A lysine juts from a loop of the target, a SnoaL-like domain-containing protein from Diaporthe, at one edge of a site where charged residues flank a patch of prolines and phenylalanines.

The target sequence is: MCTEIEETDARGLAELSHPMNYTNLAFEEQKPANAEERQAYLYDRKIIEDLISEYNYRVDASLAKTPNYGALDKLFTHDAEVTFPRGKYQGNAGLGEWLMSPFSALHRMAHLSSNHSIKFESSTIAHGRSAWQSTAGLHATDITKVFFSGGFYYWSFRKMAEEWRISFLLLDMNWRHGDITSKPAK

The 68-residue helical minibinder starts as: MNFDGLSRAELRRRGRRPAERYERRLRALRRAGADRESPEMQRLFASRDYRLAQEYGFQLADEDHRAR

Predicted starting complex, target first:
């Protein structure tokens, strides 16, 4: 099945390694011309925002005692590409397990995304950028040990069989604080 | 554990194998029915491979910004 693919290049700048240019995702660039098109635009935009929120929720929920990583897979297209600092993953089979594997021992996480810029390329293809941050509580027994990070998510979405799914996700981490390996005081 | 000071290429070479070992072990334990709180899973989370898998991505992100 799909596995982590070869790293793109040594520059490591996620925005430069992507086939899509996200720098021109402007709020006002794509305005529908009539009431019917406006309604469809508003509906699809709301669904995409809900999908982004659902991604955050399902990541956080994957710290359950018996996690359901497959729930994350279902948010993505079969051919999705996901890029995190540690590498790329191709396809949606096993994706949730790959995403969560280095964080499996954390006590809790909370992911927040906002300030979405969404641009429709067609009625079935959209692209987006979100501000993102997350906080992790490392240990149930010492909630003073936290790790947090932030930056931006860059997305593509595809509508298939009347459902929007994530076809591309890039995590551009721009700050972090804390020591994710720190131990409780005992 | 000691990824500090390594180049981006060295991080990829040295960090990938422990992370892949950890991921294979994690997957095997999950297929055998272990949950996050089971003794065998807790032993895996205490392992050096898990710590390296956690740190690998953050060290690569740090190095990407230093290379700018």

Every structure and outcome here comes from computational prediction, not measurement. Substitutions are made in the working design, the best binder so far.

## Design 1

Should Pro18Val and Arg36Lys go into the binder? Yes; together they are predicted to boost binding, and both are carried forward. Like the arginine, Lys36 in the binder's loop hydrogen-bonds to the target backbone at Leu63, Ser104 and Leu106, but it trades packing against Leu63 and Pro67 for Ala105. Position 18, in helix 1, makes no lasting contact either way. Salt bridges are lost elsewhere, so the contacts do not readily explain the gain, and neither substitution can be credited alone.

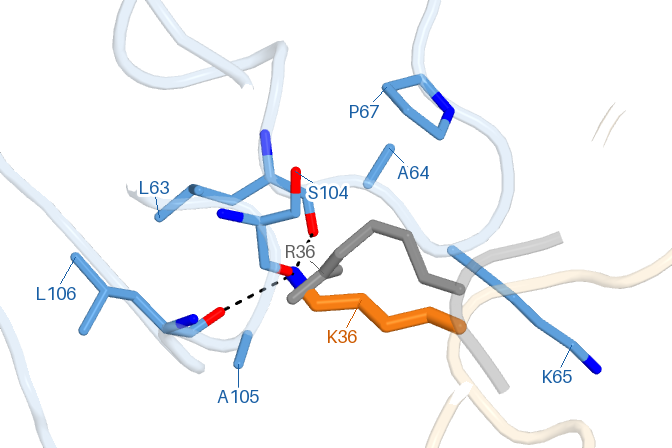
Arg36Lys is shown with target Leu63, Lys65, Ser104 and Leu106, the old side chain gray, the new orange and the target blue. These views use one predicted model apiece and draw its polar contacts as dashes; the text follows the consensus of the predictions, so the two can differ.

## Design 2

Suppose Arg12Tyr and Tyr50Arg are introduced: what happens to binding? It is predicted to weaken greatly, with no reliable placement of the binder. Arg12 in helix 1 only grazes target Arg86 at this stage, whereas Tyr50 in helix 3 rests against target Pro102 and Ala105 and hydrogen-bonds to their backbone. Losing that ring may matter, but the two effects cannot be separated.

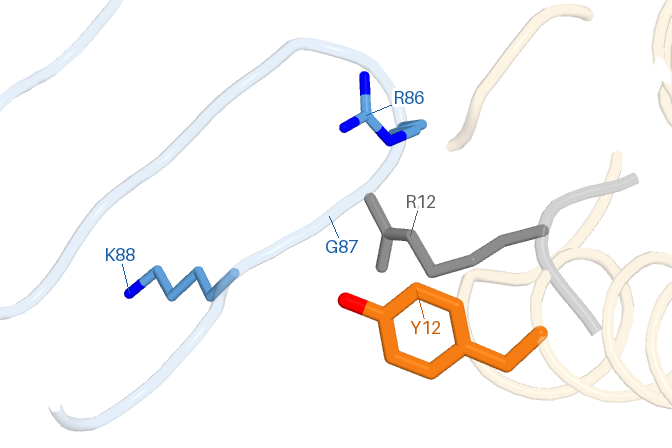
Arg12Tyr is overlaid on the earlier pose, near target Arg86, Gly87 and Lys88.

## Design 3

Is the Glu23Asp, Arg27Leu variant expected to bind less well than the working design? Yes, far less well, and its placement is uncertain. In helix 1, Glu23 brushes target Trp98 and Ser101, while Arg27 forms a salt bridge with target Glu97. Aspartate has less reach and leucine has no charge, so either could contribute.

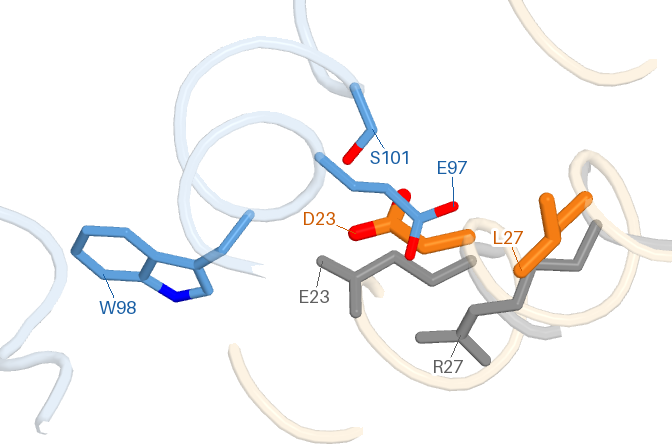
Glu23Asp and Arg27Leu are overlaid on the earlier pose, beside target Glu97, Trp98 and Ser101.

## Design 4

Should Leu26Asp and Tyr50Arg be adopted? No; they severely undermine predicted binding, leaving no dependable pose. Helix 1's Leu26 lies against target Ser101, so both substitutions put charge where neutral side chains pack. Tyr50Arg again looks suspect, though it is not tested alone.

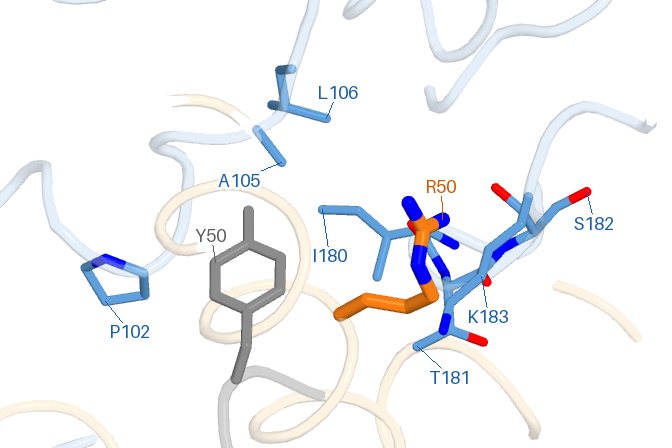
Tyr50Arg is overlaid on the earlier pose, among target Pro102, Ala105 and Ile180.

## Design 5

What happens if Ala53Tyr is introduced? Modelled binding falls sharply, and the binder cannot be placed with confidence. Ala53 in helix 3 just reaches target Pro102, and there is probably no room here for a large ring.

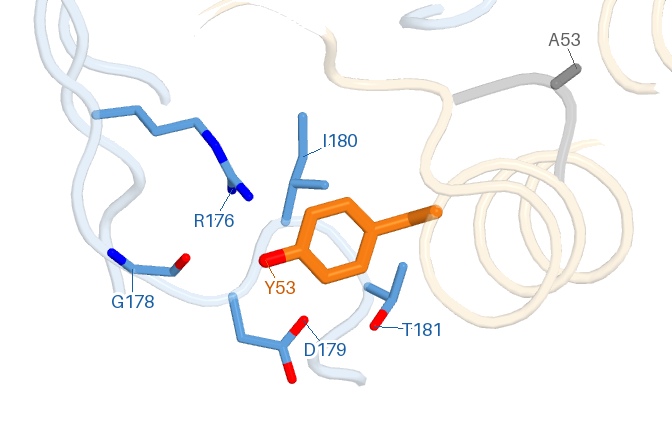
Ala53Tyr is overlaid on the earlier pose, near target Arg176, Asp179 and Ile180.

## Design 6

Does the Gly57Tyr variant bind less well in the model? No, it is predicted to bind better, and Tyr57 joins the working design. Glycine in helix 3 hardly meets target Pro85 and Arg86, while tyrosine packs against both, plus Pro102 and Phe103. The ring likely fills vacant space over this largely nonpolar patch. Elsewhere, binder Arg12 regains a salt bridge to target Glu7, and binder Glu23 gains one to Arg86.

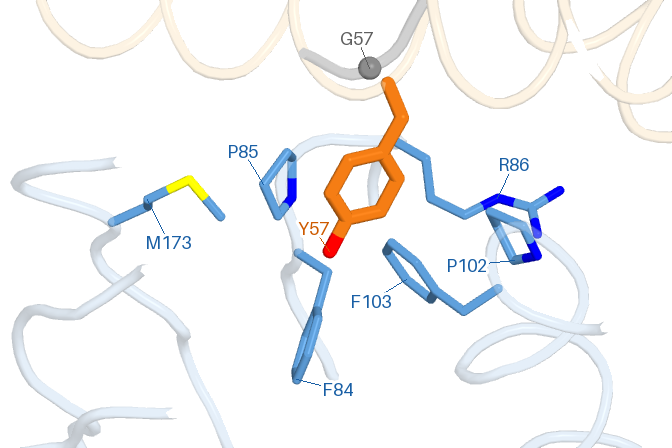
Gly57Tyr is shown with target Pro85, Arg86, Pro102 and Phe103.

## Design 7

Should Leu26Ile and Ala61Pro go in? No; predicted binding is far poorer, and no trustworthy pose emerges. Binder Leu26 now only skims the target, while Ala61 sits against target Pro85. Proline may disrupt helix 3, although a cost from the branched isoleucine cannot be excluded.

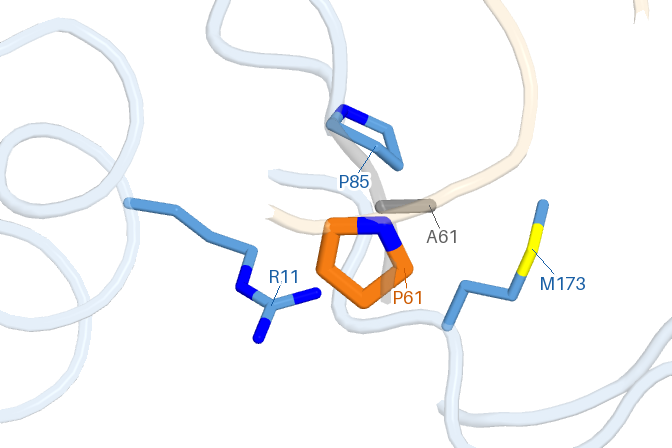
Ala61Pro is shown near target Arg11, Pro85 and Met173.

## Design 8

Suppose Arg12Leu is made alone: how does binding respond? It is expected to weaken greatly. Binder Arg12 packs against target Glu7 and pairs with its charge, whereas leucine holds no stable contact, and the binder shifts. That charge pair may help position helix 1.

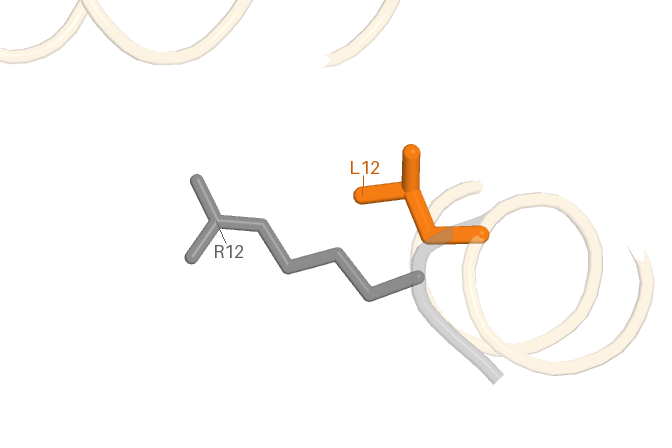
Arg12Leu is shown with the old binder overlaid on the new pose.

## Design 9

Is the Lys36Gly, Arg51Ser variant predicted to bind less well? Yes, far less well, with no convincing pose. Arg51 in helix 3 has no consistent target partner, but binder Lys36 hydrogen-bonds to the backbone of target Leu63, Ser104 and Leu106. Glycine removes that side chain and may loosen the loop, making it the likelier, though unproven, cause.

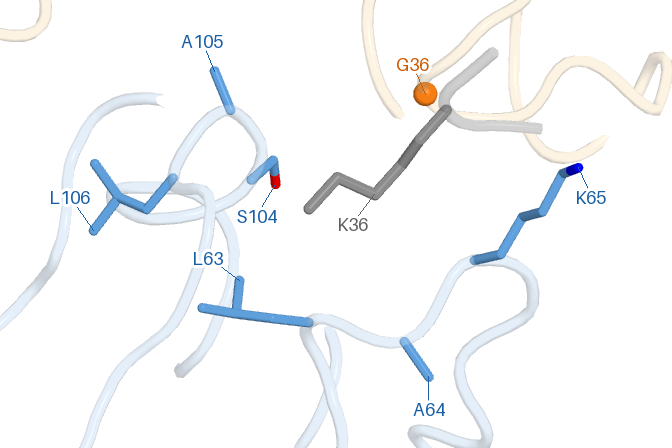
Lys36Gly is shown with target Leu63, Lys65, Ser104 and Leu106.

## Design 10

Does Phe58Asp belong in the binder? No; it strongly undermines computed binding. Phe58 in helix 3 nestles among target Phe103, Phe147, Met173, Arg176 and Ile180. Aspartate keeps only Arg176, adding a salt bridge and a backbone hydrogen bond as the pose shifts. These apparently cannot repay the lost hydrophobic packing.

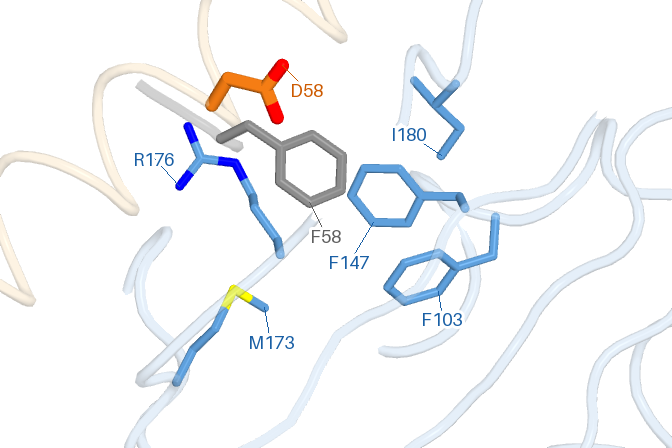
Phe58Asp is shown among target Phe103, Phe147, Met173, Arg176 and Ile180.

## Design 11

What becomes of binding with Asp35Tyr? It is predicted to drop steeply. Asp35 in the binder's loop both packs against target Lys65 and forms a salt bridge with it. Tyrosine keeps only the packing, suggesting that the negative charge matters.

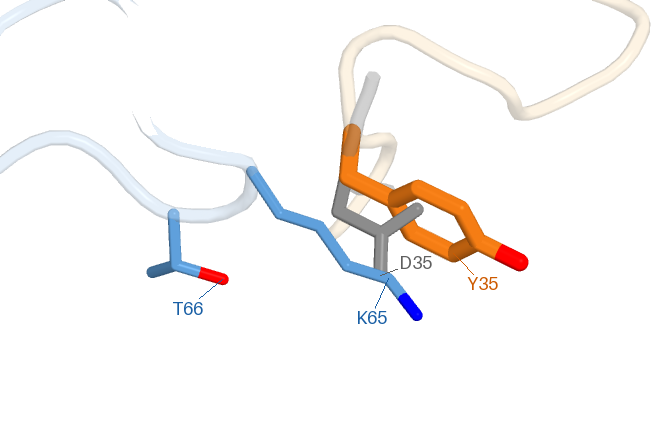
Asp35Tyr is shown beside target Lys65 and Thr66.

## Design 12

Does the Arg12Ile variant trail the working design? Yes, its modelled binding is far weaker. Like leucine, isoleucine gives up the salt bridge to target Glu7 and finds no replacement. The pose moves, and binder Tyr50 loses its hold on target Pro102, so the effect appears to spread beyond helix 1.

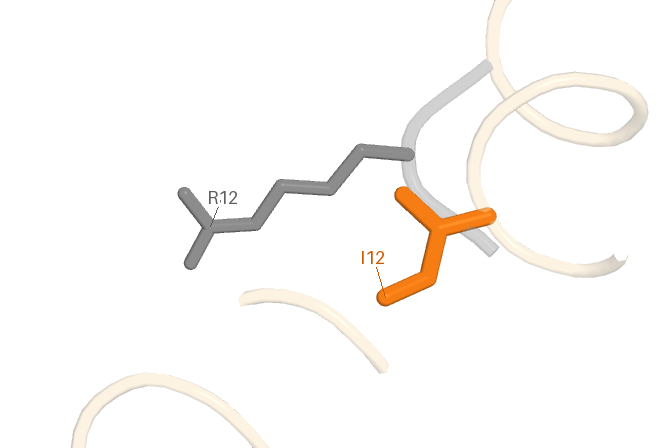
Arg12Ile is shown with the old binder overlaid on the new pose.

## Design 13

Should Arg8Leu and Arg27Lys be taken up? No; predicted binding suffers heavily, and the binder shifts. These helix 1 arginines form salt bridges with target Asp9 and Glu97 respectively, and neither replacement maintains contact. Lysine keeps the charge but may lack arginine's reach, though its share of the loss is unknown.

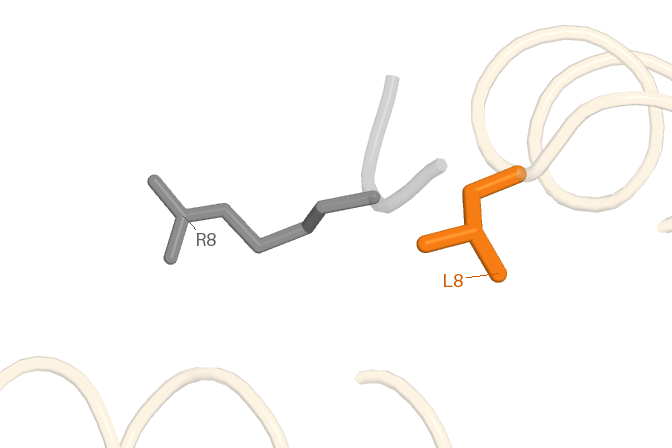
Arg8Leu is shown with the old binder overlaid on the new pose.

## Design 14

Suppose Asp35Trp is introduced: what follows? Binding is expected to weaken greatly, and the pose changes. Tryptophan still lies against target Lys65 but cannot form aspartate's salt bridge. As with tyrosine, aromatic bulk seems a poor substitute for charge.

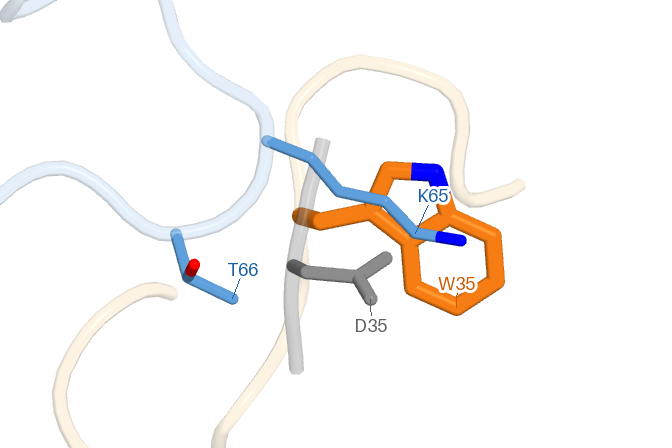
Asp35Trp is shown beside target Lys65 and Thr66.

## Design 15

Is the Arg12Val, Glu20Asp variant computed to bind less well? Yes, by a wide margin. Shortening Glu20 in helix 1 removes a close approach to the like charge of target Glu4, but valine forfeits the salt bridge to target Glu7. The leucine and isoleucine results point to position 12 as the probable cause.

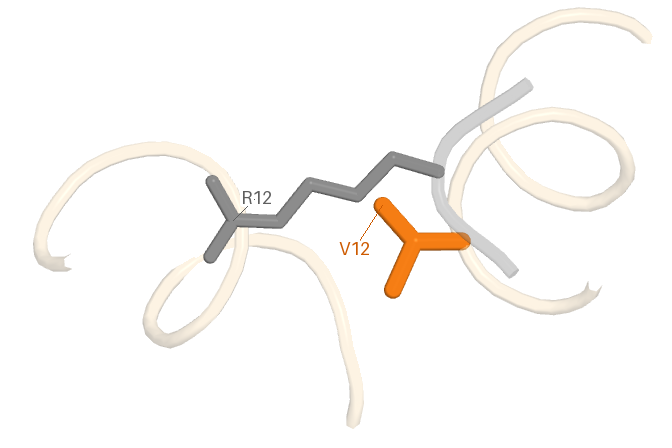
Arg12Val is shown with the old binder overlaid on the new pose.

## What the target asks of a binder

The best design overall is design 6, which carries Pro18Val, Arg36Lys and Gly57Tyr. It has a confidently modelled interface and is predicted to bind far better than the start.

Its sequence is: MNFDGLSRAELRRRGRRVAERYERRLRALRRAGADKESPEMQRLFASRDYRLAQEYYFQLADEDHRAR

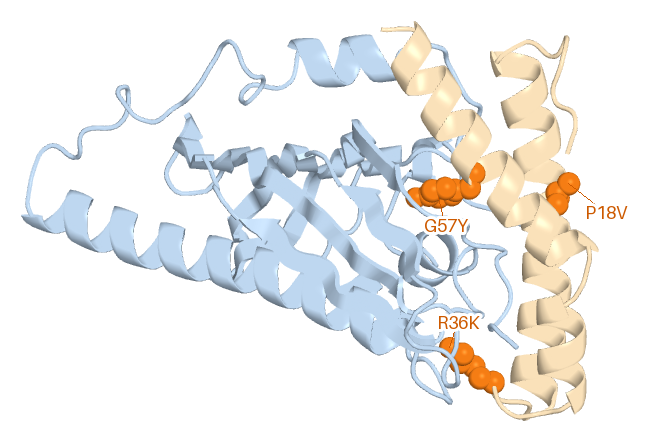
The final complex shows the target in pale blue and the binder in pale orange, with the substituted side chains as orange spheres.

The predictions favor aromatic residues along binder helix 3: Tyr57 over target Pro85 and Pro102, Phe58 in the hydrophobic cluster around target Phe147, and probably Tyr50 against target Pro102 and Ala105. Around this core they favor complementary charges, with binder Arg12 facing target Glu7 and binder Asp35 facing target Lys65. Paired substitutions give more tentative support to binder Lys36 against the target backbone, and to binder Arg8 and Arg27 opposite target Asp9 and Glu97.

They disfavor nonpolar residues at binder position 12, aromatics at 35, a bulky ring at 53, aspartate at 58 and possibly proline at 61. In these models, added bulk pays where it appears to fill a nonpolar gap, and costs where it replaces a salt bridge.